Student: What is the target, and where does the antibody sit on it?

Tutor: It is a YwbE family protein. The antibody Fv covers a short, polar helix and the loop after it, along with neighboring strands, another loop and the N-terminal helix. Every structure and change in binding here is a computed prediction, not an experimental observation.

Student: These are the sequences, with HC for the binder's heavy chain and LC for its light chain, each numbered sequentially.

Target: MGPERQATTRSAIKAGITVDVVQKQDQRSGTLTRGVVSAILTNSATHPHGIKVRLTDGRVGRVQAIINTGADAGQKS

Starting design: VH: EVKLDETGGGLVQPGRPMKLSCVASGFSLSLLWMNWVRQSPEKGLEWVAQITPWSAGGETYYSDSVKGRFTISRDDSKSSVYLQMNNLRVEDMGIYYCTGQYSDIEYWGQGTSVTVSS VL: DVVMTQTPLSLPVSLGDQASISCRSSQSLLHSGGFNLLRWYLQKPGQSPKVLIYKASNRDSGVPDRFSGSGSGTDFTLKISRVEAEDLGVYFCSQTLQLPITFGGGTKLEIK

Structure prediction before any mutation:
Amino acid sequence: MGPERQATTRSAIKAGITVDVVQKQDQRSGTLTRGVVSAILTNSATHPHGIKVRLTDGRVGRVQAIINTGADAGQKS
Amino acid sequence: EVKLDETGGGLVQPGRPMKLSCVASGFSLSLLWMNWVRQSPEKGLEWVAQITPWSAGGETYYSDSVKGRFTISRDDSKSSVYLQMNNLRVEDMGIYYCTGQYSDIEYWGQGTSVTVSS
Amino acid sequence: DVVMTQTPLSLPVSLGDQASISCRSSQSLLHSGGFNLLRWYLQKPGQSPKVLIYKASNRDSGVPDRFSGSGSGTDFTLKISRVEAEDLGVYFCSQTLQLPITFGGGTKLEIK
Repeated sequence: MGPERQATTRSAIKAGITVDVVQKQDQRSGTLTRGVVSAILTNSATHPHGIKVRLTDGRVGRVQAIINTGADAGQKS
Repeated sequence: EVKLDETGGGLVQPGRPMKLSCVASGFSLSLLWMNWVRQSPEKGLEWVAQITPWSAGGETYYSDSVKGRFTISRDDSKSSVYLQMNNLRVEDMGIYYCTGQYSDIEYWGQGTSVTVSS
Repeated sequence: DVVMTQTPLSLPVSLGDQASISCRSSQSLLHSGGFNLLRWYLQKPGQSPKVLIYKASNRDSGVPDRFSGSGSGTDFTLKISRVEAEDLGVYFCSQTLQLPITFGGGTKLEIK
């Protein structure tokens, strides 16, 4: 599953994983917030704008990437 | 090798259209905020348009100087971003750069020249 | 719109000199996350701009440590501790906190 599909598919995301999210205030700047998922807020199986999550520090955003070792934005998928 | 390549520039008369293309090689642009930025001696570097990744809504934004005349679009399956420029004016001339950003990483193409002259 | 003002417009130097370039913004560039959305670029003749510094003070990959960025809010500085020939060109600052993205007018670093 490609990185963009992982960000928009609820089943690819679970509490305890590290993600990059975009908060509502950052949608135009593209500023990303990295954190650990505490809750998944999107109820549907997919969302075209990214799965909405709450991070452990309370911030809320839509997932843009799941962070794991060896994966970066801009690399071939 | 990782790069952005702009094409489609050239000489155009005022009032006429032109379409620019930007192709990514060696990486996927699907997660990137994509922009067009132009450069001229008179105005320096000037942001023109942005399209967000589809995962962030695919929203488009335009500078006031081009709003209503220019359209940015993307086709991630072709690793491409486009700028359709309608009703070109002399003040639109310059070098047009395609840029892409994800997090702290930013890519710039080498630019394509647009000359608007009667 | 956020206006970006660079000084000086031209900075003649000898090789080995320290150089300092100022960038001021008409509004604070401080993000709610505690960092400033200010970038520095170098454009060499015939080339596109290349990123040197992001978030005001972080060097991009491969940028020599003689380049340093500092500042917060509305006042930012790029310093080059020992200018080399490869450093010559036009330096730009930019803000990405809000659209439109805006750029400084440039500072030409050249041999006196």

What does HC F to D at position 27 do?

Tutor: It is predicted to be strongly beneficial. Neither side chain at this CDR-H1 position holds a lasting contact with the target, so direct contacts do not explain the gain. Elsewhere, HC Q101 gains a hydrogen bond to the target's S29 backbone and HC S103 settles against target L32, while HC Y102 leaves target A73. This mutant becomes the working design.

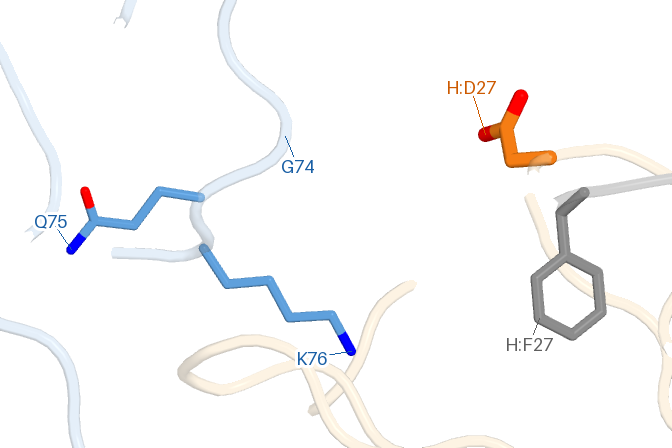
HC F to D at position 27, with the old side chain gray, the new one orange, and target G74, Q75 and K76 blue. In every panel, a dashed line is a polar contact in that particular model; the text follows the consensus of the predictions, so the two can differ.

Student: And HC S to N at position 103?

Tutor: That is predicted to stabilize the complex, and it is carried forward. In CDR-H3, serine simply rests against target L32. Asparagine keeps that contact and adds a hydrogen bond to the L32 backbone, probably because its amide reaches farther.

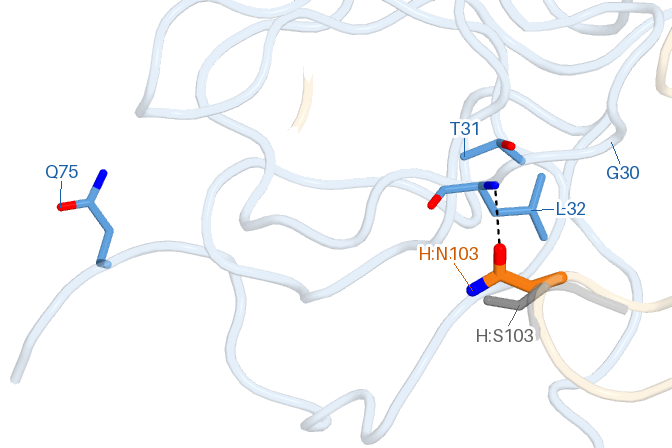
HC S to N at position 103, with target G30, T31 and L32.

Student: What about HC T to L at position 52 and S to I at 55, with LC H to N at 31 and T to N at 96?

Tutor: Together they are predicted to be beneficial, and all four join the working design. In CDR-H2, L52 packs against target Q27, which threonine only grazes. HC I55 trades serine's hydrogen bonds to target G50 and Q64 for packing against T8, H49, G50 and Q64.

In CDR-L3, where threonine just brushes target S29, N96 hydrogen-bonds to R28 and the S29 backbone, and the LC L97 backbone also engages R28. In exchange, LC N31 loses histidine's bond to target D26, and HC W33 leaves target V22 and Q64. The new packing and bonds plausibly outweigh the losses, but no single mutation can take the credit.

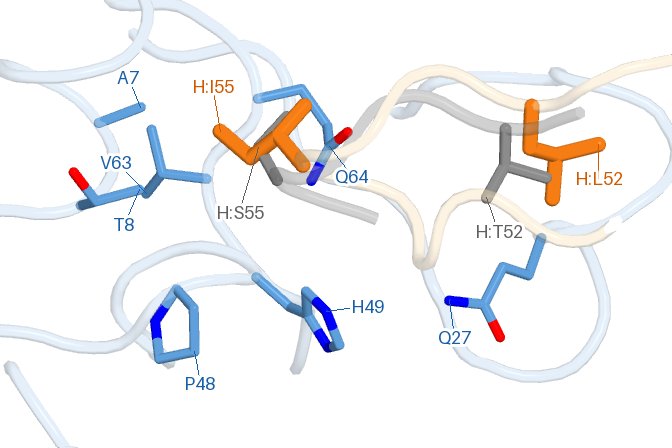
HC S to I at position 55 and T to L at 52, with target T8, Q27, H49 and Q64.

Student: How does HC W to D at position 54 fare?

Tutor: It is predicted to be neutral, so the working design keeps tryptophan. Both residues only skim target P48 and H49, which may be why such different side chains are tolerated.

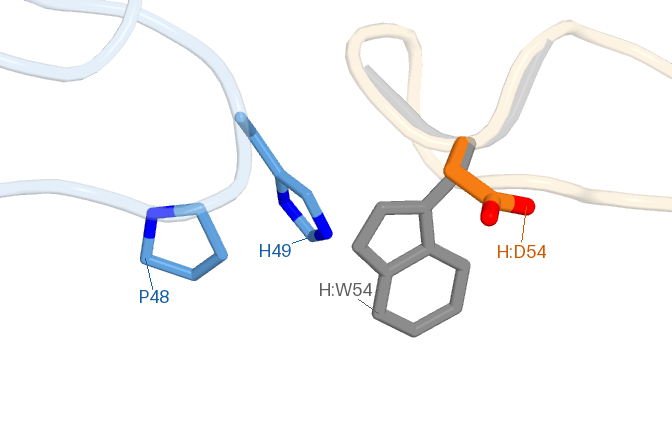
HC W to D at position 54, with target P48 and H49.

Student: Suppose HC has W to K at position 54, N to T at 103 and I to N at 105, and LC has L to V at 29?

Tutor: This mutant is predicted to be deleterious and is set aside. The contacts offer no explanation: HC K54 still skims target P48 and H49, HC T103 keeps both interactions with target L32, and the other two positions have no steady contact before or after.

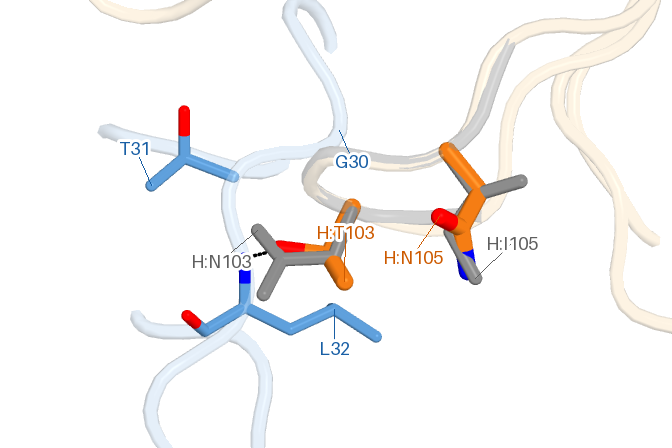
HC N to T at position 103 and I to N at 105, with target G30, T31 and L32.

Student: What about reverting HC L to T at position 52, I to S at 55 and N to S at 103, plus LC N to T at 96?

Tutor: Those reversions are predicted to destabilize the complex greatly and are not kept. HC S55 recovers its hydrogen bonds, but the packing by HC L52 and I55 disappears. So do the bonds from HC N103 to target L32 and from LC N96 and L97 around target R28. These contacts seem to matter as a group.

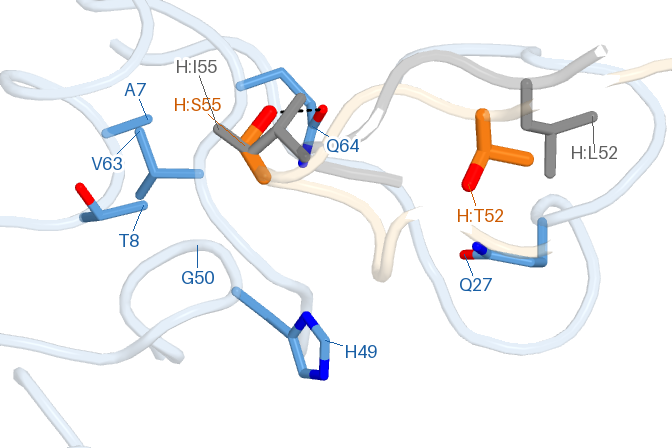
HC I to S at position 55 and L to T at 52, with target Q27, G50 and Q64.

Student: And HC L to I at position 52 and W to E at 54, with LC N to D at 31 and L to F at 99?

Tutor: The set is predicted to be strongly deleterious, so the working design stands. No reliable bound arrangement emerges, leaving the new contacts unknown. HC L52 and LC L99 normally lie against target Q27 and R28, and reshaping both might spoil the fit around that helix.

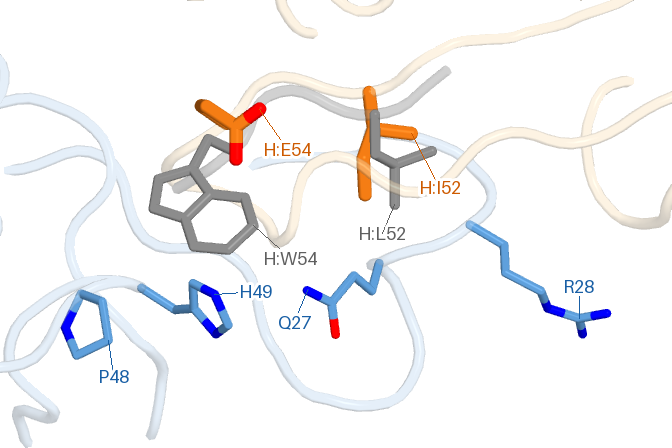
HC L to I at position 52 and W to E at 54, with target Q27, R28, P48 and H49.

Student: What happens with HC Q to D at position 50 alone?

Tutor: It is predicted to destabilize the complex severely, and glutamine stays. Its hydrogen bond to target R28 becomes a salt bridge, while HC S30 loses its bond to target E4. The contacts hardly explain so large a drop. One possibility is that stripping water from aspartate costs more than the charge pair repays.

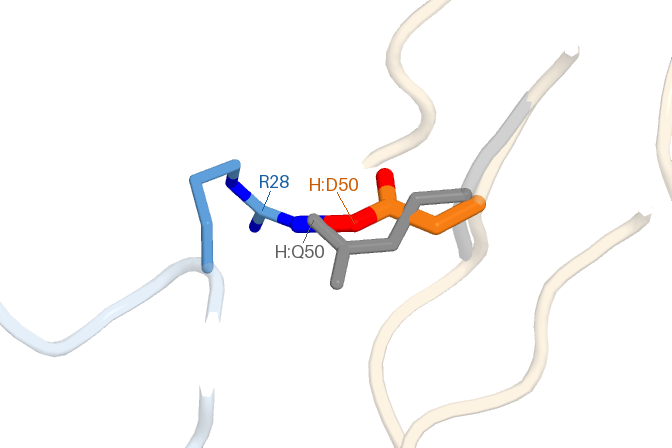
HC Q to D at position 50, with target R28 and the old binder laid onto the new pose.

Student: How about HC L to Y at position 31, L to I at 52 and G to Y at 57, with LC L to I at 99?

Tutor: That combination is predicted to be deleterious and is dropped. HC Y31 lies against target P3 instead of E4, HC Y57 adds packing against target Q27 and H49, and LC I99 still meets target R28. However, HC I52 only grazes Q27, HC A56 loses its backbone bond to it, and HC W33 and Y102 lose packing against target L32 and D20, respectively. The added bulk may come at the expense of existing contacts.

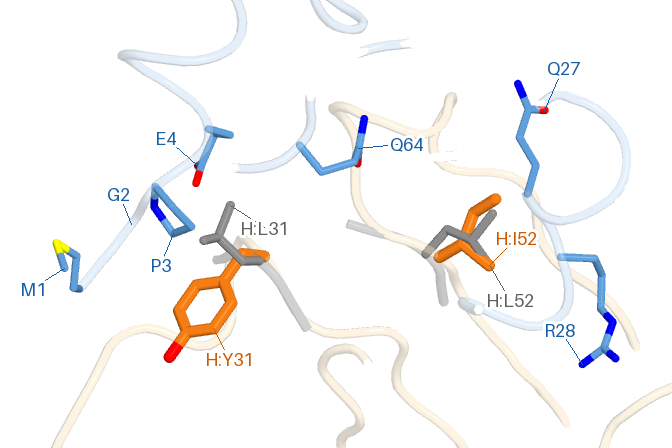
HC L to Y at position 31 and L to I at 52, with target P3, E4, Q27 and R28.

Student: What of HC L to M at position 52, I to Q at 55 and A to K at 56, plus LC L to M at 97?

Tutor: They are predicted to be highly deleterious, with no dependable placement on the target, and none is kept. All four original residues make contacts, HC A56 and LC L97 through their backbones. Longer, more polar side chains at HC 55 and 56 may fit poorly, though that is conjecture.

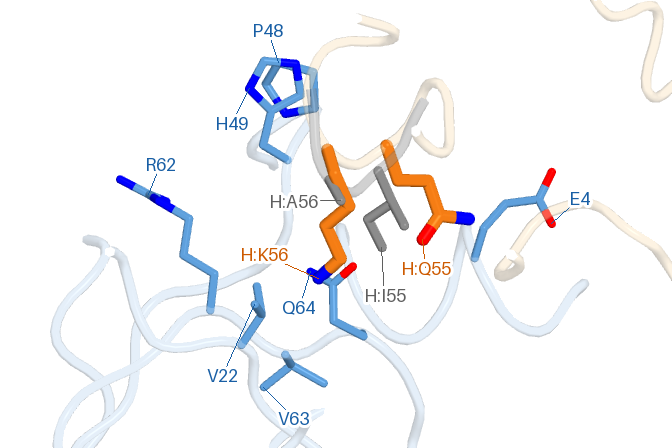
HC I to Q at position 55 and A to K at 56, laid onto the earlier pose, with target H49, R62 and Q64.

Student: And LC S to R at position 32?

Tutor: This one is predicted to be neutral, and serine remains. In CDR-L1, a hydrogen bond to target Q25 gives way to packing against the same residue, apparently an even trade.

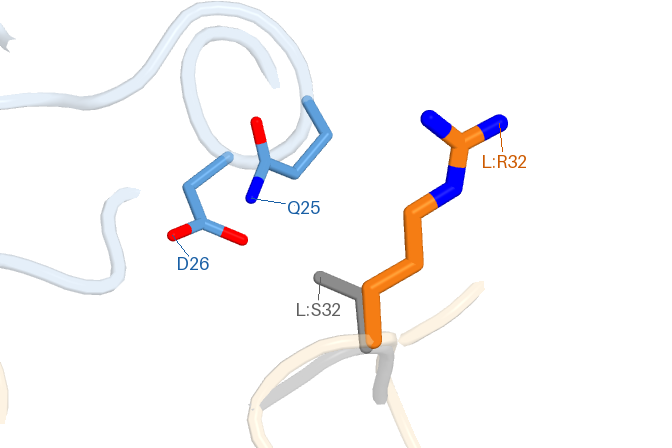
LC S to R at position 32, with target Q25 and D26.

Student: What follows from HC L to I at position 52, I to Y at 55 and N to S at 103, with LC Q to S at 98?

Tutor: These are predicted to destabilize the complex greatly, so they are left out. How the mutant sits is uncertain. Tyrosine may be too large for the space HC I55 fills, and the asparagine that bonds to target L32 is gone, but the effects cannot be separated.

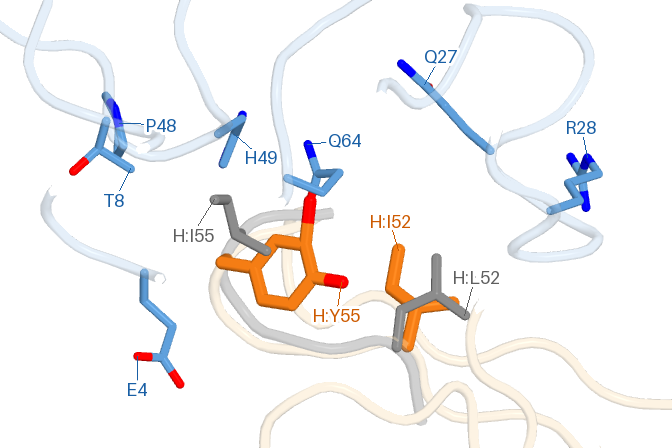
HC I to Y at position 55 and L to I at 52, with target T8, Q27, H49 and Q64.

Student: What about HC S to K at position 30 and Y to Q at 102, with LC N to D at 31 and L to M at 37?

Tutor: The mutant is predicted to be strongly deleterious and is not adopted. It has no trustworthy pose to inspect. It replaces HC S30, which bonds to target E4, and HC Y102, which bonds to target D20 and packs against D20 and L32. Either loss could matter, whereas the two original LC residues make only glancing contact.

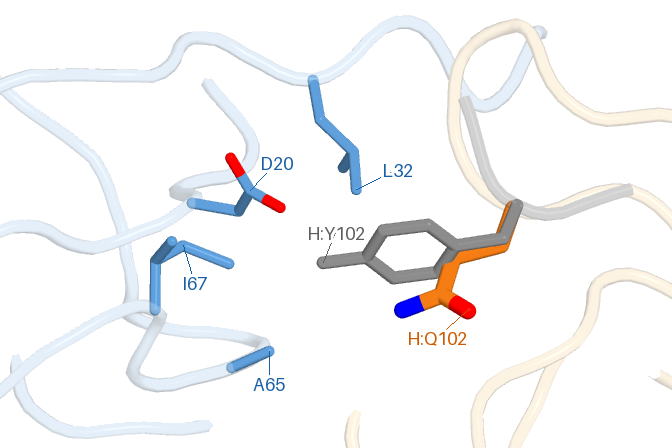
HC Y to Q at position 102, laid onto the earlier pose, with target D20, L32, A65 and I67.

Student: And HC Y to T at position 102, with LC L to M at 37, N to Y at 96 and L to Y at 97?

Tutor: This is also predicted to destabilize the complex sharply, and the working design is unchanged. The bound geometry is again unresolved. Threonine probably cannot span target D20 and L32 as tyrosine does, and two new rings in CDR-L3 could crowd target R28.

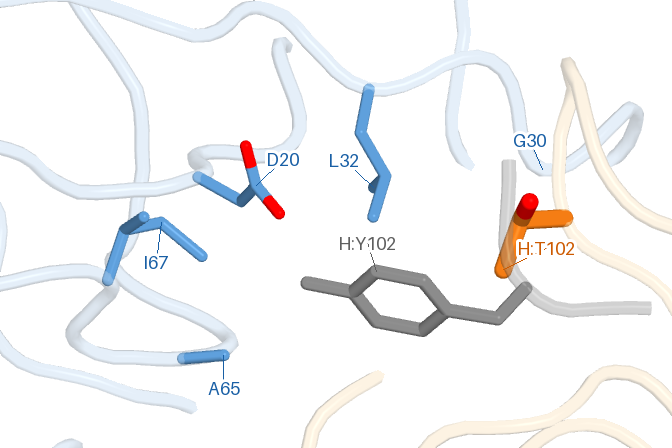
HC Y to T at position 102, laid onto the earlier pose, with target D20, G30 and L32.

Student: What does HC I to V at position 55 do?

Tutor: Valine is predicted to be neutral, so isoleucine stays. The smaller residue gives up packing against target T8, H49 and G50, but still meets Q64 and bonds to it through its own backbone. New contacts from HC L31, W33 and W54 to target P3, Q64 and H49, respectively, may compensate.

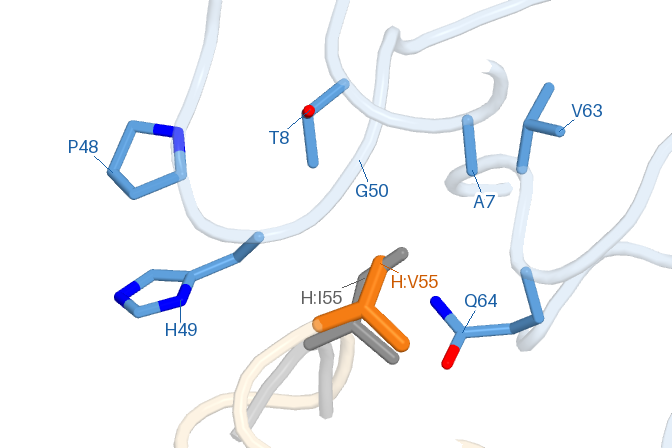
HC I to V at position 55, with target T8, H49, G50 and Q64.

Student: Which design comes out best overall?

Tutor: The working design, carrying HC D27, L52, I55 and N103 with LC N31 and N96. It is predicted to form a far more stable complex than the starting design, with a confidently modelled interface.

Final design: VH: EVKLDETGGGLVQPGRPMKLSCVASGDSLSLLWMNWVRQSPEKGLEWVAQILPWIAGGETYYSDSVKGRFTISRDDSKSSVYLQMNNLRVEDMGIYYCTGQYNDIEYWGQGTSVTVSS VL: DVVMTQTPLSLPVSLGDQASISCRSSQSLLNSGGFNLLRWYLQKPGQSPKVLIYKASNRDSGVPDRFSGSGSGTDFTLKISRVEAEDLGVYFCSQNLQLPITFGGGTKLEIK

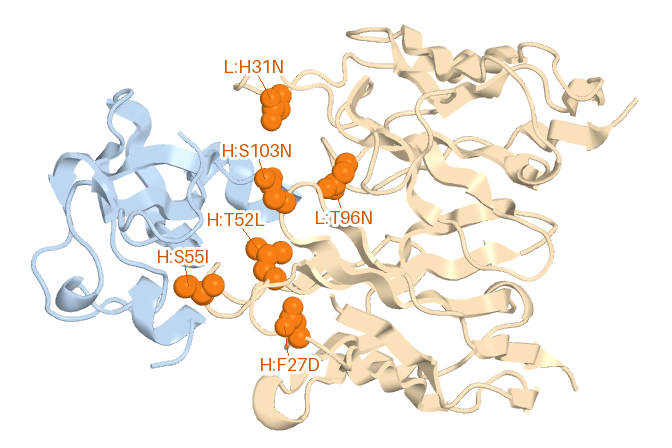
The whole final complex, with the target pale blue, the binder pale orange and the mutated side chains as orange spheres.

Student: So what does this target want from a binder?

Tutor: The predictions favor surrounding target R28 with uncharged hydrogen-bond partners, namely HC Q50, LC N96 and the LC L97 backbone, while HC Y61 and LC L99 pack against it. They favor bonds to the target backbone at Q27, S29 and L32, supplied by HC W33, Q101 and N103. The preferred design also has a tyrosine at HC 102 spanning target D20 and L32, a serine at HC 30 for target E4, leucine at HC 52, and isoleucine or valine at HC 55, although support for these comes mostly from grouped mutations.

Aspartate is strongly favored over phenylalanine at HC 27 despite making no steady contact, while HC 54 tolerates aspartate and LC 32 arginine. The predictions argue against aspartate at HC 50, even with its salt bridge, and more tentatively against combinations that add bulk to CDR-H2 or CDR-L3 or remove the ring of HC Y102.